Researcher: What surface does this minibinder cover on its target, a Rieske 2Fe-2S domain-containing protein from Bacillaceae?

The target sequence, possibly a single domain: MNEMGGKLMEKHVLCDKEKLEIGDKEIFQVGRISIVLIRTEDGFHAMRNVCPHQGGPLGKGALQGAALPSDVGEYCYDKKRDVLYCPWHHWDFDVKNGCSIRNPESVKVKTYKVSVEEESVVLYK

The starting binder: GPVLPVGIQYRLERALAQEAIESASREEPEVPALPYARDDARELARLSDADILEIVSDGLDDFEFPGADVSGISERRFRRIARRFREVVRALQ

Predicted starting complex, target first:
Amino acid sequence: MNEMGGKLMEKHVLCDKEKLEIGDKEIFQVGRISIVLIRTEDGFHAMRNVCPHQGGPLGKGALQGAALPSDVGEYCYDKKRDVLYCPWHHWDFDVKNGCSIRNPESVKVKTYKVSVEEESVVLYK
Amino acid sequence: GPVLPVGIQYRLERALAQEAIESASREEPEVPALPYARDDARELARLSDADILEIVSDGLDDFEFPGADVSGISERRFRRIARRFREVVRALQ
Repeated sequence: MNEMGGKLMEKHVLCDKEKLEIGDKEIFQVGRISIVLIRTEDGFHAMRNVCPHQGGPLGKGALQGAALPSDVGEYCYDKKRDVLYCPWHHWDFDVKNGCSIRNPESVKVKTYKVSVEEESVVLYK
Repeated sequence: GPVLPVGIQYRLERALAQEAIESASREEPEVPALPYARDDARELARLSDADILEIVSDGLDDFEFPGADVSGISERRFRRIARRFREVVRALQ
């Protein structure tokens, strides 16, 4: 009734927000979809737990940050990008938007909206 | 309905969603033969029509199909895809 040209989103409670510390990730089954929930300094992010390359279990890979040195020359500061890499062939994906770091124009990993509601991490899909 | 292995679920969603888009120009849907083992065929045979429609819908939501108009896919199209999928699975057994 109130959606415009789209599917009605459903609310899924995943866990207590305290279950994950910054840098943690955990795999959840939401209906038929396996999802990895990731906590970074920026909050919570959710990605499909499947690498689009060959179907590898993306959520079993490492979560890593990247430091980007400044070009201004006075000093470097870290511009953290949180990336999750597939453990099979080491494809890297930005956790915020699902884009491949090496090939940003290639197939993306699906991401999902998450928010903290009443001390719980909630996913919408 | 049964929970499928992640890789199989992913490929099935992609294939069925793609067919939902492409079959608009065809009389009958073409559901490709997927690389299933016989044990996978048994689990796939347990999917209901509702399960299959959910898989198609999830695929349309979860994958990007550049240049495709996904808003015009009819319920009749979904039902024909579900029927064809069951035929393909039955042939694997």

Modeller: It covers a patch of strands and loops where arginines and lysines mix with hydrophobic side chains. The binder's first helix meets target R32, R48, V50 and P52, while its acidic third helix faces both arginines, I33 and several lysines. All structures and effects on binding here are computed, not measured. Each variant is compared with the working design, the best binder so far.

Researcher: What does E13F do? In the first helix, binder E13 forms a salt bridge with target R48.

Modeller: Predicted binding is weaker, so E13 stays. The variant cannot be placed reliably on the target, but the likely cost is the charge pair, which phenylalanine cannot form.

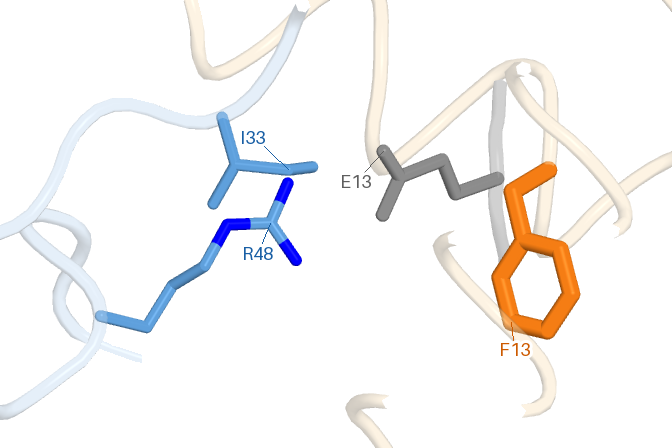
E13F overlaid on the earlier pose, with the old side chain gray, the new one orange, and target I33 and R48 blue. In every panel, a dashed line is a polar contact in that particular model; the discussion ignores those that don't recur across predictions.

Researcher: And I55Y, where the third helix's isoleucine rests against target R32?

Modeller: That is a predicted loss, and I55 remains. The new contacts are uncertain; a tyrosine ring may fit poorly beside an arginine that binder D51 and E54 also hold.

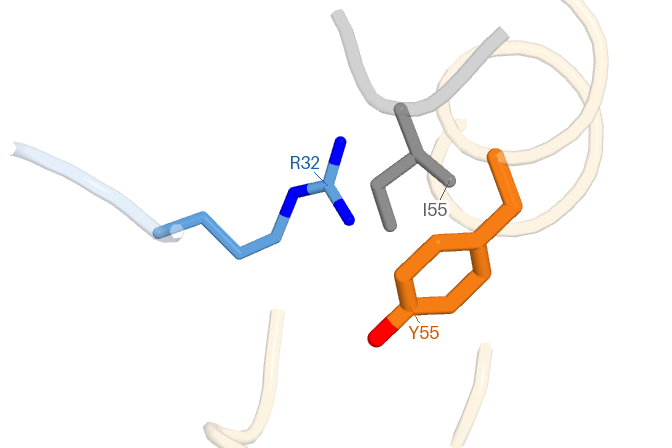
I55Y beside target R32.

Researcher: Binder V6, in the first helix, lies against target V50. How does V6P fare?

Modeller: The modelled interaction gets stronger, and V6P enters the working design. The proline sits against target S34. Elsewhere, binder D58 loses its salt bridge to target K125, and binder D62 its hydrogen bond to target Y112. Proline is often tolerated near the start of a helix, and its compact, rigid ring may help seat this one.

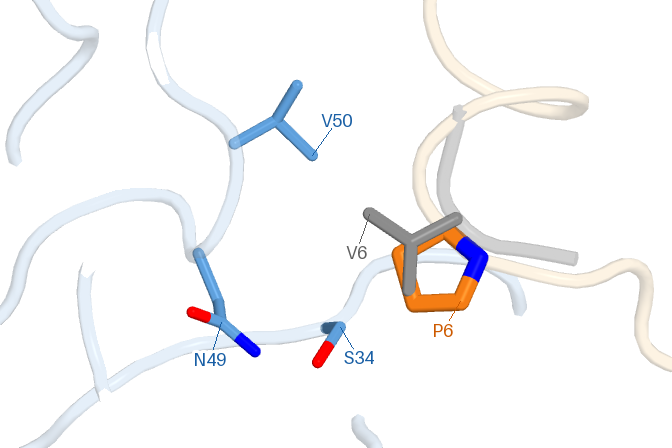
V6P with target S34, N49 and V50.

Researcher: What about G1W? That glycine, at the tip of the binder's opening loop, only grazes target R32.

Modeller: It brings a large predicted loss and is dropped. No dependable bound structure emerges. Tryptophan might crowd the neighbouring backbone hydrogen bond between binder P2 and target R32, though that is conjecture.

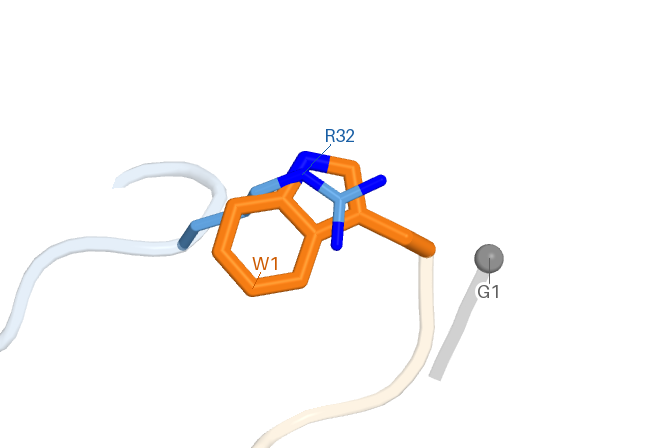
G1W laid onto the earlier pose near target R32.

Researcher: Y10K replaces a first-helix tyrosine that now leans on target R48 and V50. What follows?

Modeller: Predicted binding is much weaker, so Y10 is kept. The lysine's placement is unresolved, but it probably gives up the ring's broad packing while bringing positive charge close to an arginine.

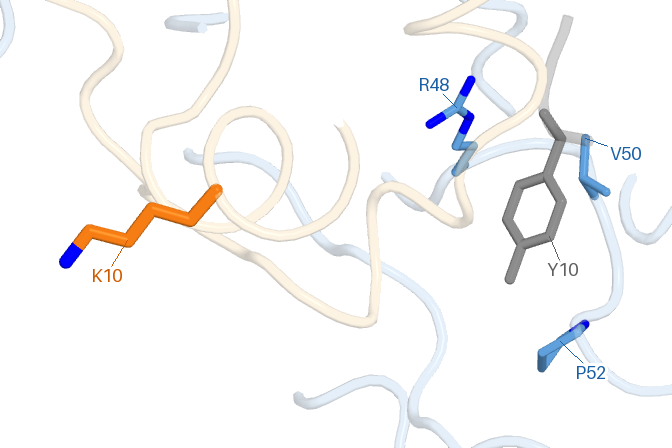
Y10K overlaid on the earlier pose, with target R48, V50 and P52.

Researcher: Binder R14, on the same helix, has no lasting contact with the target. What happens with R14L?

Modeller: The modelled interaction gets far weaker, with no trustworthy arrangement of the complex, and R14 stays. The contacts do not explain this; the arginine may support the binder's own fold.

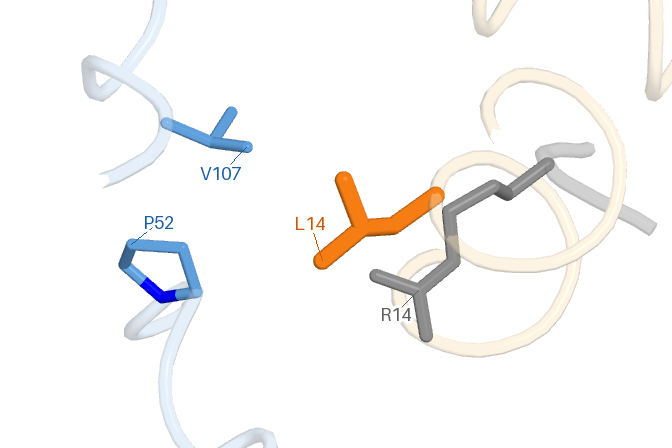
R14L with target P52 and V107.

Researcher: How about E13I, at the glutamate that pairs with target R48?

Modeller: The predicted loss is large, and the replacement is set aside. Its contacts cannot be assigned. With both aromatic and branched hydrophobic side chains falling short here, the negative charge seems to be what matters.

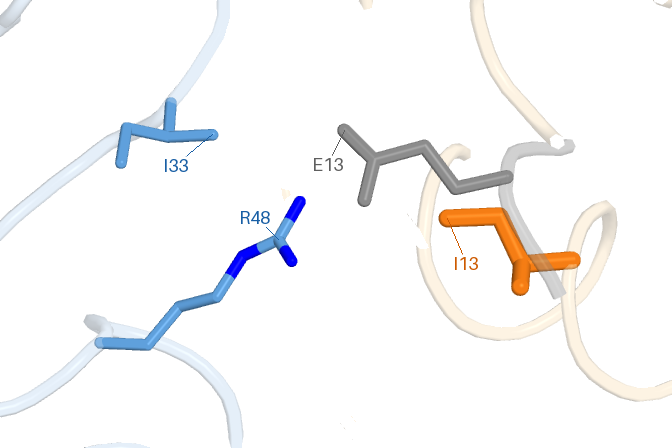
E13I with target I33 and R48.

Researcher: In the opening loop, binder V3 touches target Q29. What comes of V3E?

Modeller: Predicted binding is far weaker, so valine remains. There is no reliable structure to inspect, but a longer, charged side chain may be hard to accommodate where this loop approaches the target.

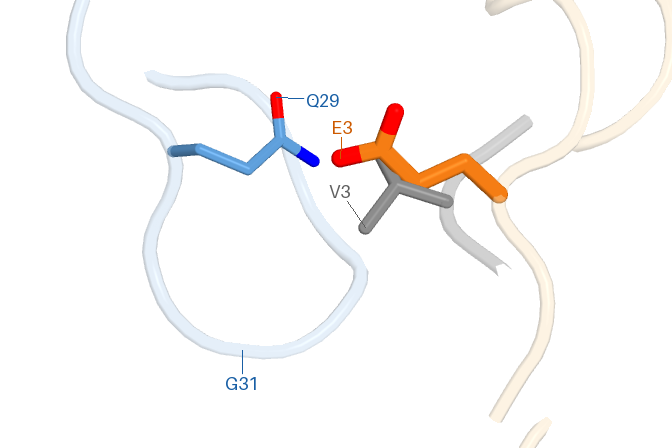
V3E near target Q29 and G31.

Researcher: And Y10D, which puts an acid in place of the ring lying on target R48 and V50?

Modeller: It gives a large predicted loss and an uncertain binding geometry, so Y10 stays. Aspartate could in principle pair with the arginine, yet neither charge substitutes for tyrosine. That suggests the position depends on broad, largely nonpolar packing.

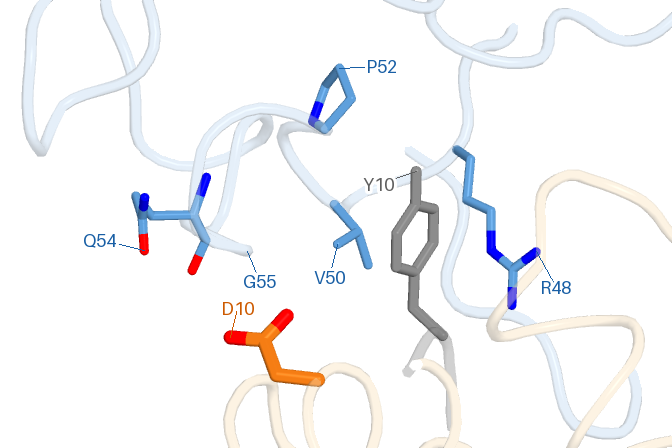
Y10D laid onto the earlier pose, with target R48, V50, P52, Q54 and G55.

Researcher: Binder F63, in the third helix, just brushes target R48. What does F63D do?

Modeller: The modelled interaction becomes much weaker, and F63 is retained. The variant has no well-defined placement. So faint a contact hardly explains the result; perhaps the phenylalanine helps hold the binder's helices together.

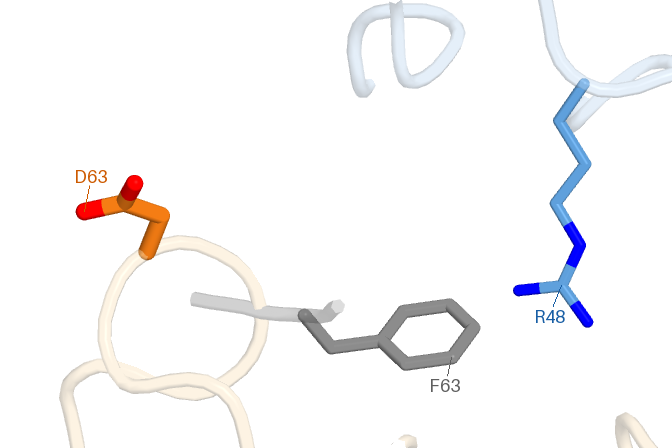
F63D overlaid on the earlier pose beside target R48.

Researcher: What about I55V, shortening the isoleucine that contacts target R32?

Modeller: Predicted binding is weaker, leaving the working design as it is. The valine's contacts are unclear, but with one carbon fewer it may cover less of the arginine's aliphatic stem.

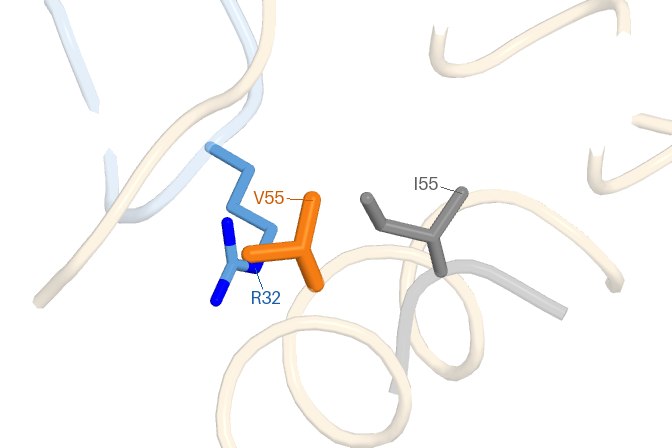
I55V laid onto the earlier pose next to target R32.

Researcher: Its neighbour, binder E54, makes a salt bridge with target R32. How does E54N compare?

Modeller: It is a predicted loss, so E54 stays. The complex is not predicted with confidence. Asparagine is shorter and neutral, so the missing charge pair is a plausible cause.

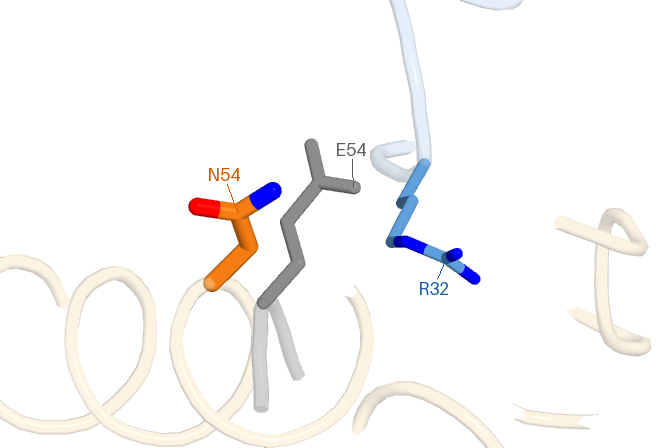
E54N with target R32.

Researcher: A turn further along, binder D58 now makes only glancing contact with target R32. What is the effect of D58L?

Modeller: Predicted binding is about the same, and the working design keeps D58. Leucine nestles against target R32 and I33, and binder Q9 gains a hydrogen bond to that arginine's backbone, while binder P6 loses contact with target S34. These changes may roughly cancel.

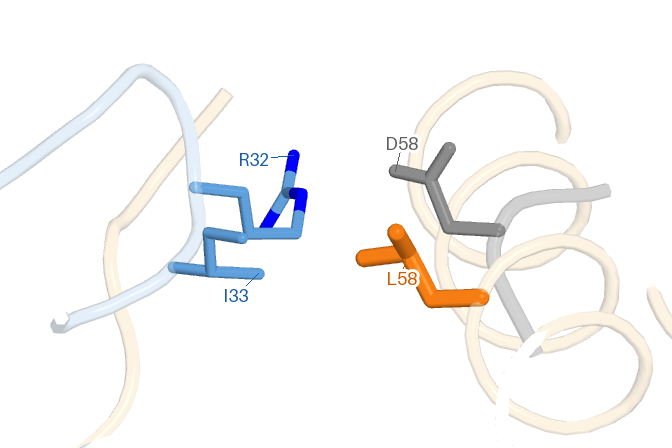
D58L with target R32 and I33.

Researcher: And P6F, replacing the proline that sits on target S34?

Modeller: There is a large predicted loss, so proline stays. No convincing bound arrangement appears. Since valine is workable here and proline is favored, the space probably suits a compact side chain better than a bulky ring.

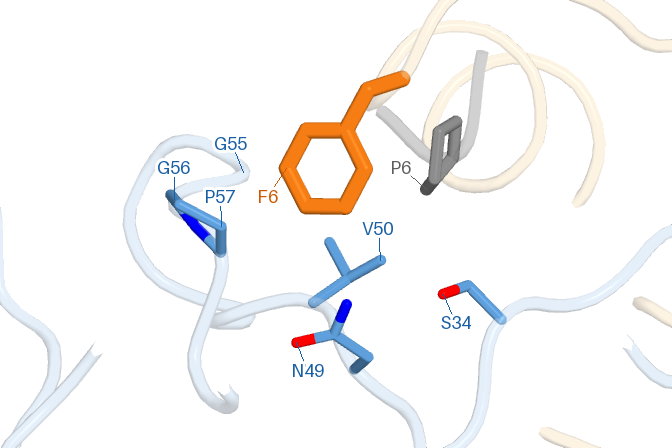
P6F with target S34, N49, V50, G55, G56 and P57.

Researcher: I55M exchanges the isoleucine against target R32 for an unbranched side chain. What happens?

Modeller: The modelled interaction gets weaker, and I55 is kept. Methionine's contacts are undetermined. Larger, smaller and more flexible replacements all trail isoleucine, which suggests that its particular shape matters beyond being hydrophobic.

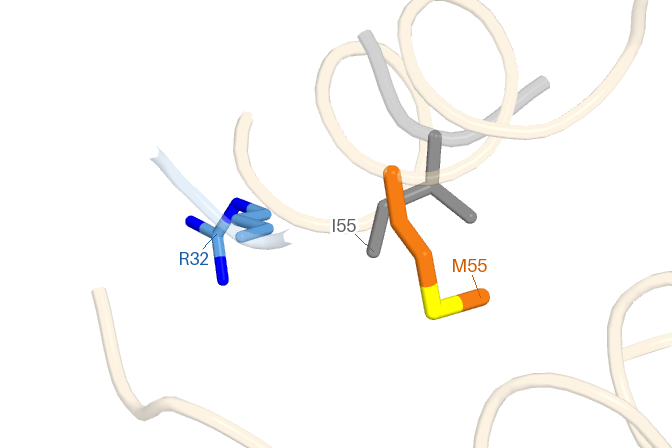
I55M beside target R32.

Researcher: Binder P66, toward the end of the third helix, makes no consistent target contact. What about P66Q?

Modeller: That is a predicted gain, and the working design becomes V6P+P66Q. Glutamine lies against target K108 and hydrogen-bonds to its backbone. Neighbouring binder F65 now settles on target K108, V109 and K110, although target R48 loses its packing with binder Y10 and its salt bridge with binder D62. Removing proline may free this stretch to follow the target loop, with the glutamine amide helping to secure it.

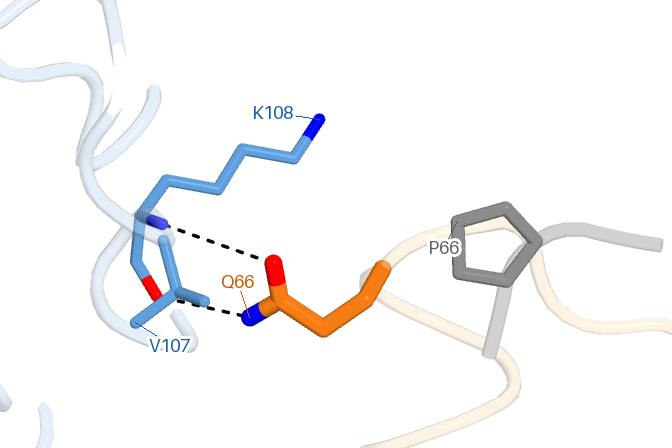
P66Q with target V107 and K108, the old binder laid onto the new pose.

Researcher: D40Y is in the binder's second helix, where the aspartate has no persistent partner on the target. How does it fare?

Modeller: Predicted binding is much stronger, and D40Y is carried forward. The tyrosine has no persistent target partner either, so contacts do not explain the result. An effect on the binder's own conformation is possible.

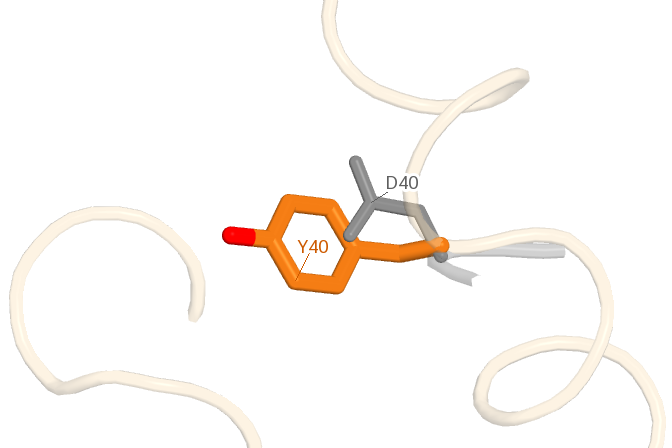
D40Y, with no target residue close enough to be drawn.

Researcher: Binder V3 now lightly skims target Q29, G31 and R32. What does V3A do?

Modeller: The modelled interaction is essentially unchanged, so V3 stays. Alanine keeps only a faint contact with target R32, and binder Q66 gains packing against target V107. Taken with V3E, this suggests that the position tolerates small nonpolar side chains much better than a longer acid.

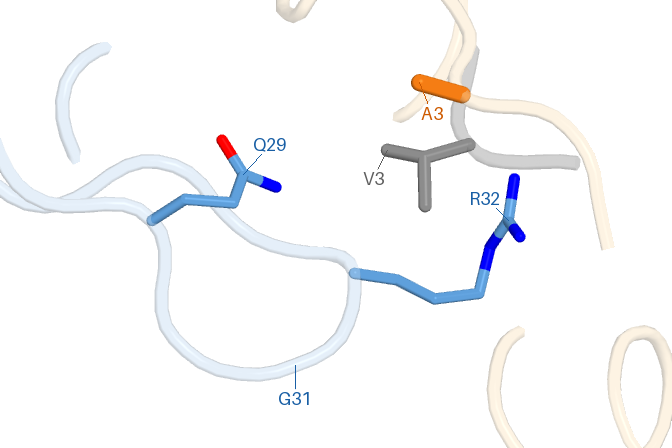
V3A with target Q29, G31 and R32.

Researcher: Which design comes out best overall?

Modeller: V6P+D40Y+P66Q, with a large predicted gain over the start and a confidently modelled interface. Whether it really binds is unknown.

Its sequence: GPVLPPGIQYRLERALAQEAIESASREEPEVPALPYARDYARELARLSDADILEIVSDGLDDFEFQGADVSGISERRFRRIARRFREVVRALQ

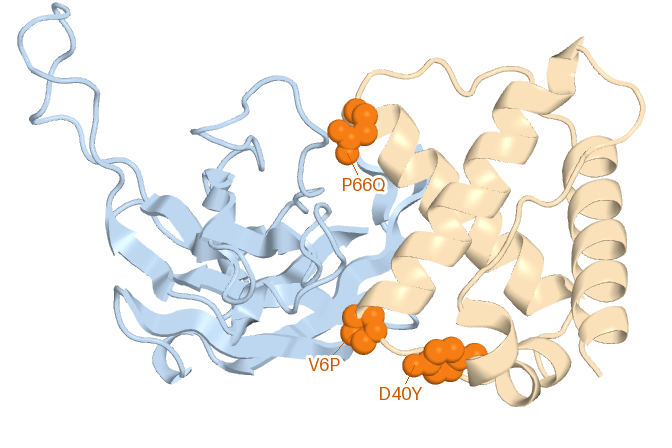
The whole final complex, with the target pale blue, the binder pale orange, and the side chains changed by V6P+D40Y+P66Q as orange spheres.

Researcher: What does this target want from a binder?

Modeller: The predictions favor surrounding its two interface arginines with both acids and packing surfaces. Target R32 takes salt bridges from binder D51 and E54, packing from binder Q9 and I55, and a backbone hydrogen bond from binder P2. Isoleucine is the preferred shape at 55. Target R48 pairs with binder E13, while the ring of binder Y10 covers target R48, V50 and P52 in the final complex.

They also favor a compact proline at binder position 6 against target S34, and the aromatic F65 and polar Q66 of the binder along the target's K108 to K110 loop. Binder E64 adds a salt bridge to target K7, and binder position 58, beside target I33, accepts aspartate or leucine.

The predictions argue against neutralizing binder E13 or E54, putting charge at position 10 or glutamate at 3, and adding bulky rings at 1 or 6. Binder residues with little or no target contact also deserve care: the predictions favor keeping R14 and F63 and having tyrosine at 40, for reasons the interface does not reveal.